Engineer: The target is a deazaflavin-dependent oxidoreductase from Microlunatus: MNTQMTQRLLVTEPDQIPVGGYGLRVLEVPGRRSGEPRRTPVGLLRLEDGYRLVCPDRTRDWPSNLIAAGHGSVLAGGRRDDYRTEELHGRPAAEAVSRYLAAVDAPWAVAAFGLPDHPTPEQVEPALDRMAVFALVPAQS

The starting minibinder is: NEREEAEREIFRMMERLLRMYKRGDNVGPLKKELLRKVETVDVSEEFFKEVIEMFIEFGLDDDDDD

The predicted pose of the binder on its target:
Amino acid sequence: MNTQMTQRLLVTEPDQIPVGGYGLRVLEVPGRRSGEPRRTPVGLLRLEDGYRLVCPDRTRDWPSNLIAAGHGSVLAGGRRDDYRTEELHGRPAAEAVSRYLAAVDAPWAVAAFGLPDHPTPEQVEPALDRMAVFALVPAQS
Amino acid sequence: NEREEAEREIFRMMERLLRMYKRGDNVGPLKKELLRKVETVDVSEEFFKEVIEMFIEFGLDDDDDD
């Protein structure tokens, strides 16, 4: 299922992501139980100080695996960028969700988060418990 | 043409999935049908990306490979 979508993204040259925008990428992270690399499509958000990953449901496999591993790789167009990840909470997480939804700007995205249209960080904050938000920190190389 | 008809059909399925999700209905069967349809018909690259974006947000990666 995700395999065909993942393959399309892996071989396609990705668009550049402007600040405040998002782009489709593949996340690769070790499975927390198996240790085997798992790949899934994600929307990568770019903010002024770096990238964010945002998930409306923290119980999904990829955010759970990322929390357990503390690192992952972003793949597209035959390229691999390695990151350490830091889970965000509170206002920084709420701001990331708000900026992500503005960048996607689609009714089905807002519906998936269970939030009003164009939510402010204050509107996001009470719902953060069910979400997962990460800052990506480039790995030392 | 045939591609346009397939894309219209898939788009209607996406709209139905969104309506069901908003109502709190079980969307699992429709998610599976939509994915299978996308895998079996020829759609434009731009349309395929739109489907990916919806799958990302609704967690249509529920394949239990782990």

Where does it sit?

Analyst: Mainly its third helix lies across target M5, R8, L24, P41 and W108, with an acidic tail trailing behind. All structures and binding outcomes here are computed, not measured.

Engineer: The first mutant makes binder edits M54F and D61F. M54 touches target W108, while D61 meets target N2 and hydrogen-bonds to T40. Does the pair hurt or help?

Analyst: It helps predicted binding and becomes the template. F54 keeps the tryptophan contact, and F61 reaches target T3, M5 and P41. Both rings plausibly bury nonpolar surface, though their contributions can't be separated.

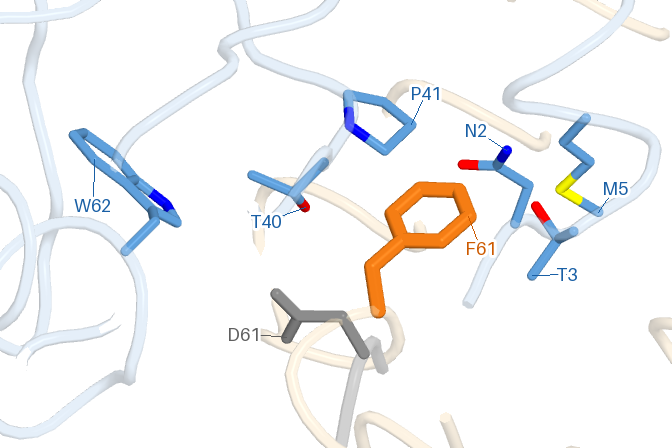
Binder D61F near target M5, T40 and P41, with the old side chain gray, the new orange and target residues blue. Throughout, dashed lines are the polar contacts of just the one model drawn; the text goes by what most predictions agree on, which may be fewer bonds.

Engineer: Binder F58 rests against target W108 and A112. Should F58I be avoided?

Analyst: No, it boosts modelled binding and joins the template. I58 only grazes those residues and target R60, while binder M14 gains contact with W108. Perhaps the smaller side chain lets its neighbors settle closer.

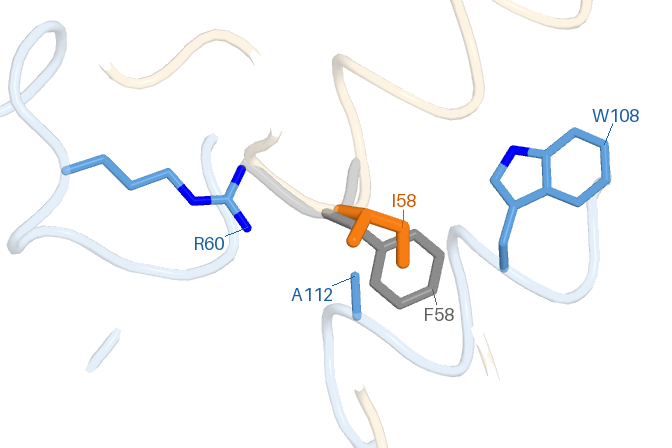
Binder F58I beside target R60, W108 and A112.

Engineer: Next come E50I and E53N. Binder E50 touches target W108, and E53 touches target Y22 and L24. What's the estimate?

Analyst: Binding likely improves, and both edits carry forward. I50 lies against W108, and N53 hydrogen-bonds to Y22 and W108. Trading two charges for a nonpolar contact and a short amide may suit this aromatic patch.

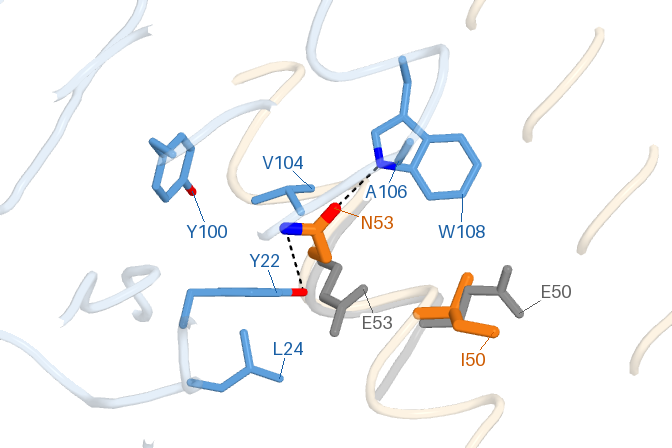
Binder E50I and E53N near target Y22, L24 and W108.

Engineer: N53S replaces that amide, and G59V replaces a binder glycine skimming target R60. Tighter or looser than the template?

Analyst: Looser, by prediction. S53 bonds to target W108 but loses Y22, and V59 finds no lasting partner. Serine may be too short, or valine may strain the loop.

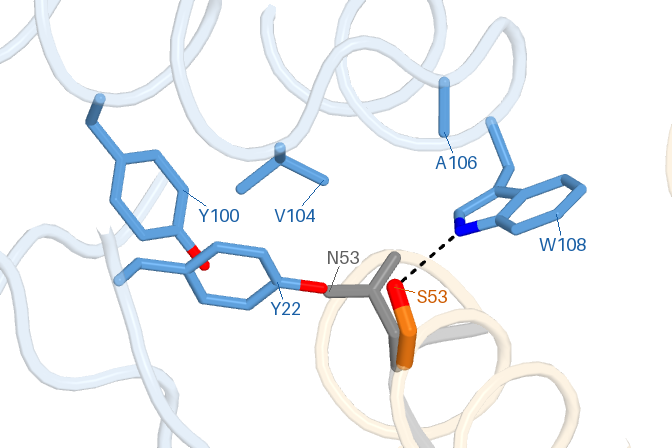
Binder N53S near target Y22 and W108.

Engineer: Now G59V comes with D66H. Binder D66 forms a salt bridge with target R38. Is binding affected?

Analyst: It seems so: computed binding weakens sharply. H66 has no stable contact, and V59 merely brushes target R60. The lost charge pair may matter, as may glycine's backbone freedom.

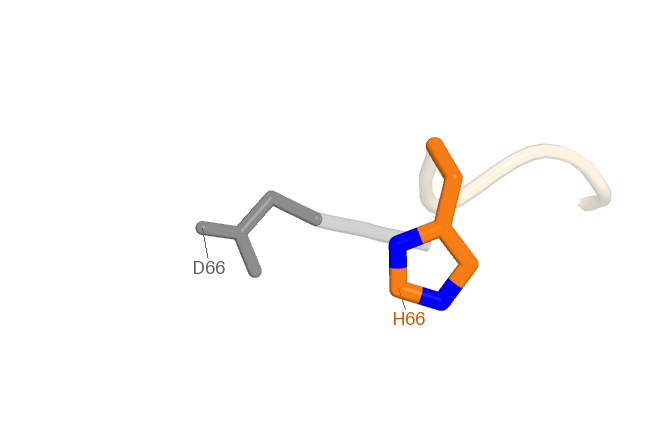
Binder D66H, with the old binder overlaid on the new pose and no target residue near enough to draw.

Engineer: Binder Y21 touches target A112, and N53 bonds to target Y22 and W108. How does Y21M with N53Y compare?

Analyst: It is predicted to bind far worse than the template. M21 loses A112, and Y53 presses against target Y22, L24 and W108 without the hydrogen bonds. Added bulk may be a poor substitute for them, though either edit could be responsible.

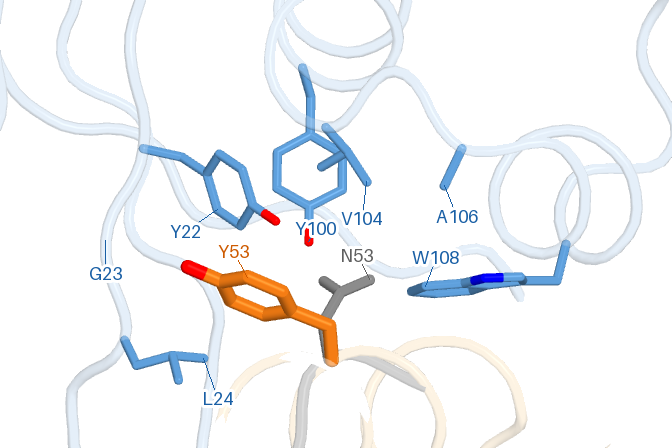
Binder N53Y among target Y22, L24 and W108.

Engineer: Binder F11 contacts target W108, and F48 contacts target M5 and R8. Do F11P and F48L hurt or help?

Analyst: Neither, in the model, so the template stays. L48 keeps both partners, suggesting leucine can serve there. P11 loses the tryptophan, and proline usually disturbs helices, so the contacts don't explain this tolerance.

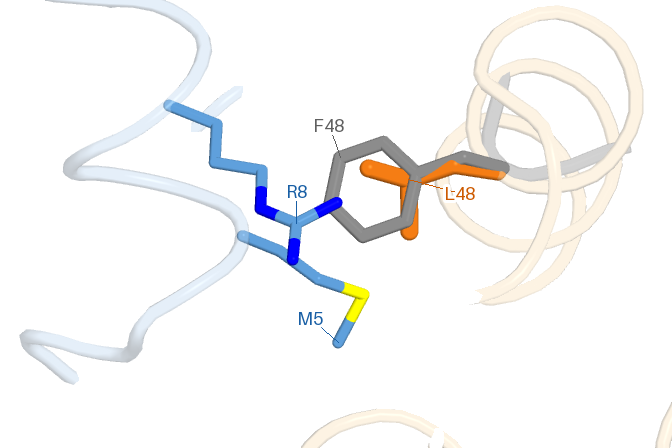
Binder F48L beside target M5 and R8.

Engineer: Binder V38 touches target M5. E57 hydrogen-bonds to target Y100, makes a backbone bond with R60, and lies against W108 and A109. Should V38T with E57V be avoided?

Analyst: Yes, predicted binding drops steeply. T38 loses M5. V57 keeps the packing and backbone bond but cannot hydrogen-bond to Y100, and binder K49 loses its salt bridge to target D15. I suspect the missing carboxylate, though this pair doesn't isolate it.

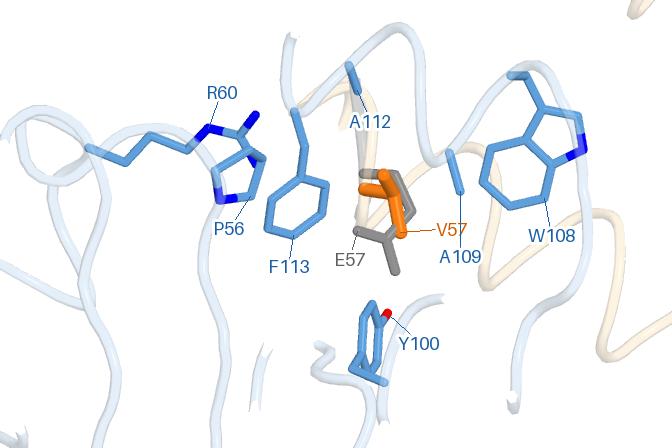
Binder E57V near target R60, Y100 and W108.

Engineer: Consider Y21F and D62E. Binder Y21 meets target A112. Binder D62 touches target R60 and bonds to the backbone of target D61, close to its like charge. Your estimate?

Analyst: The pair likely maintains binding, and the template is unchanged. Both new residues keep those contacts, so the hydroxyl and the acid's exact length appear unimportant.

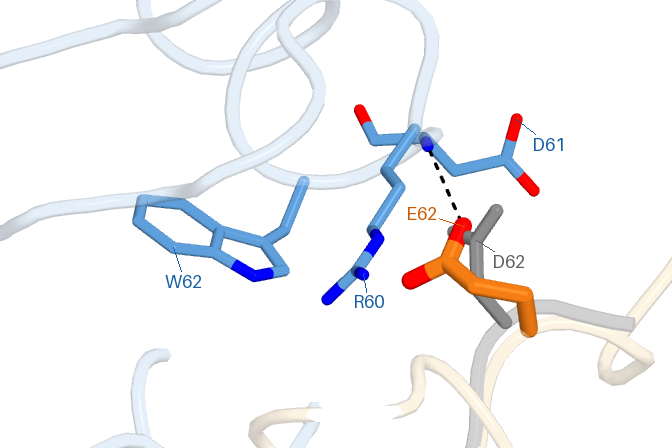
Binder D62E beside target R60, D61 and W62.

Engineer: Binder M14 touches target W108, and N53 bonds to it and target Y22. Is M14W with N53L tighter or looser?

Analyst: Much looser, as modelled. W14 still meets W108, and L53 touches target Y22, V104 and W108 without hydrogen bonds. Binder I50 and I58 lose W108, so crowding may add to the loss of polar pairing.

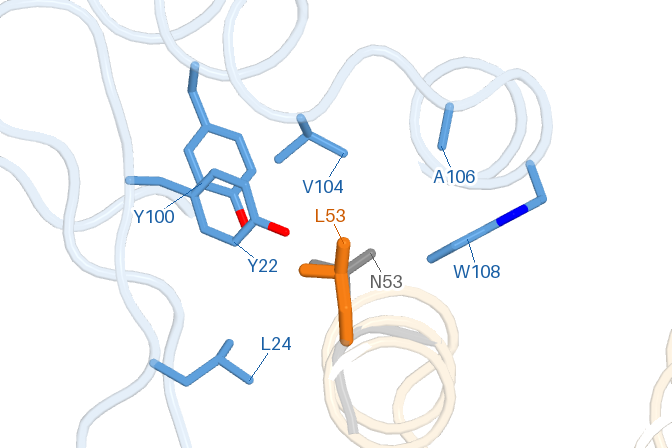
Binder N53L near target Y22, V104 and W108.

Engineer: Binder D64, in the tail, touches target M1. Does D64L affect binding?

Analyst: It doesn't appear to in the prediction, and it isn't kept. L64 just grazes target D61, suggesting this position contributes little.

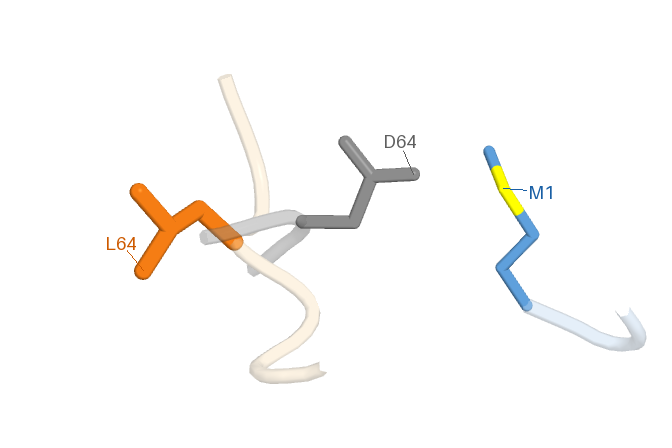
Binder D64L near target M1.

Engineer: Binder F48 covers target M5 and R8, and F54 meets target W108. How does F48Q with F54L compare?

Analyst: It is expected to bind worse than the template. Q48 hydrogen-bonds to R8 but gives up M5. L54 keeps W108, while binder I58 loses it. Reduced nonpolar burial at either site could account for that.

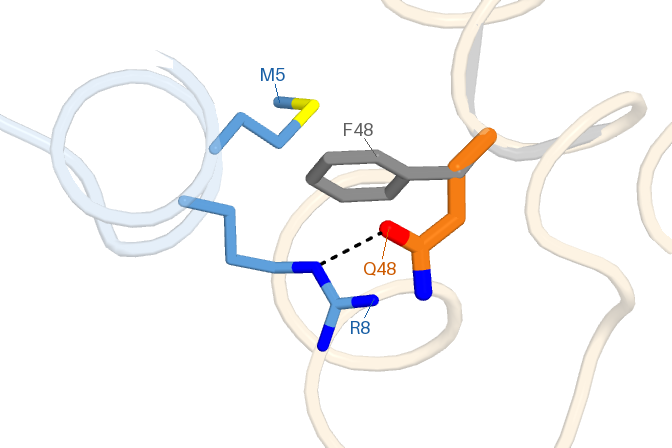
Binder F48Q beside target M5 and R8.

Engineer: Now F48Q comes with I56Y. Binder I56 sits against target P41 and V42, with a backbone bond to R60. Does that hurt or help?

Analyst: It hurts predicted binding badly. Q48 again lacks target M5. Y56 leaves P41 for target V42, G43 and W62, and bonds to the backbone of target V54. Despite that new bond, the ring may be too large for isoleucine's place.

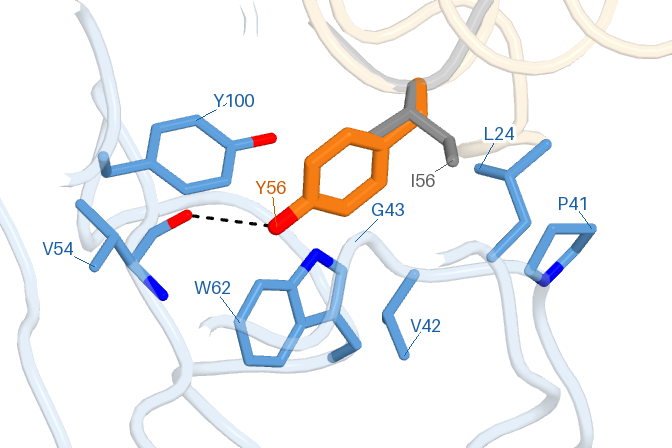
Binder I56Y among target P41, V42, G43, V54 and W62.

Engineer: E57R, alone, replaces the binder glutamate bonded to target Y100 and R60. Should it be avoided?

Analyst: Yes, computed binding falls drastically, and no reliable bound arrangement emerges to read contacts from. Arginine probably cannot stand in as Y100's hydrogen-bond acceptor, and it brings positive charge near R60.

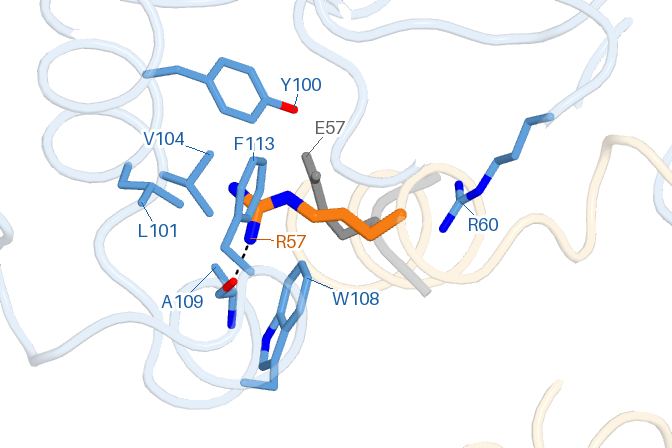
Binder E57R with target R60, Y100 and W108.

Engineer: Binder F48 and F61 both touch target M5, with F48 also on target R8 and F61 on target P41. What do you estimate for F48E with F61S?

Analyst: It likely impairs binding severely. E48 forms a salt bridge with R8, and S61 keeps P41 and makes a backbone bond to target N2. Both lose M5, as does binder V38, and the polar gains apparently don't compensate.

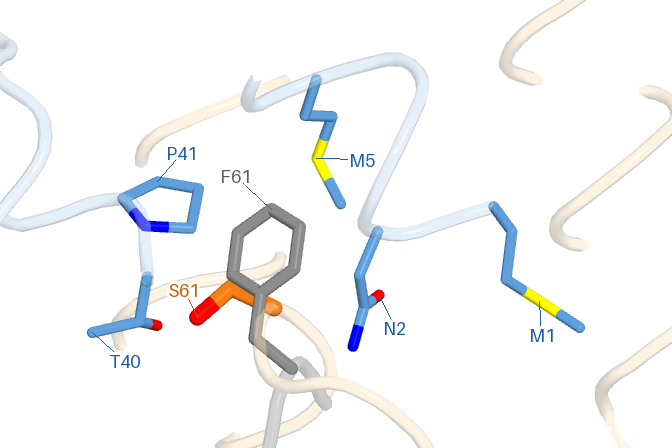
Binder F61S near target N2, M5 and P41.

Engineer: Binder K31 skims target M1, and F54 lies against target W108. Is K31V with F54W tighter or looser?

Analyst: Far looser, by prediction. V31 touches M1 and W54 keeps W108, but binder M14 and L18 lose that tryptophan, and I52 loses target L9. The larger ring may push its neighbors away, although K31V could contribute.

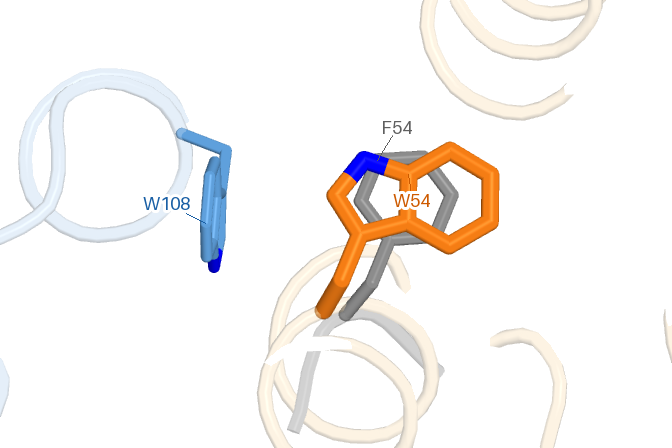
Binder F54W beside target W108.

Engineer: Which design is best overall?

Analyst: The one carrying E50I, E53N, M54F, F58I and D61F, predicted to bind far better than the start, with a confidently modelled interface: NEREEAEREIFRMMERLLRMYKRGDNVGPLKKELLRKVETVDVSEEFFKIVINFFIEIGLFDDDDD

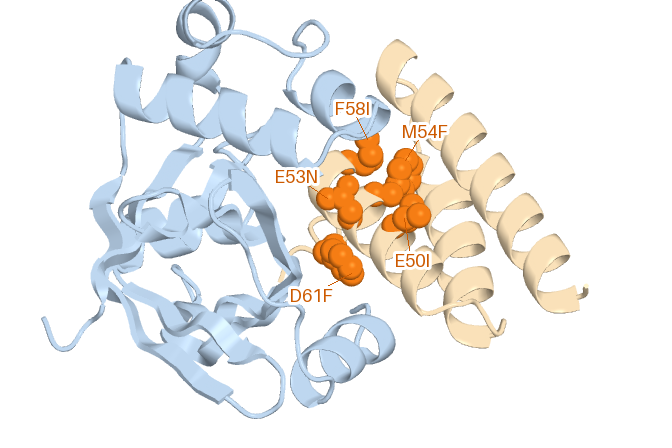
The final complex, with the target pale blue, the binder pale orange and changed side chains as orange spheres.

Engineer: So what does this target want?

Analyst: The predictions favor nonpolar cover on two patches. Target W108 takes binder M14, L18, I50, F54 and I58, with isoleucine preferred over phenylalanine at 58. Target M5 and P41 take binder I52, F55, I56 and F61, plus phenylalanine or leucine at 48.

They also favor specific polar partners: binder E57 for target Y100, N53 for target Y22 and W108, and possibly D66 for target R38. Binder position 64 seems permissive, and 62 accepts either acid.

Above all, they argue against arginine at binder position 57. Less certainly, because those edits come in pairs, avoid polar residues at 48 and 61, valine at 57 or 59, replacing N53, and larger side chains at 14, 54 or 56.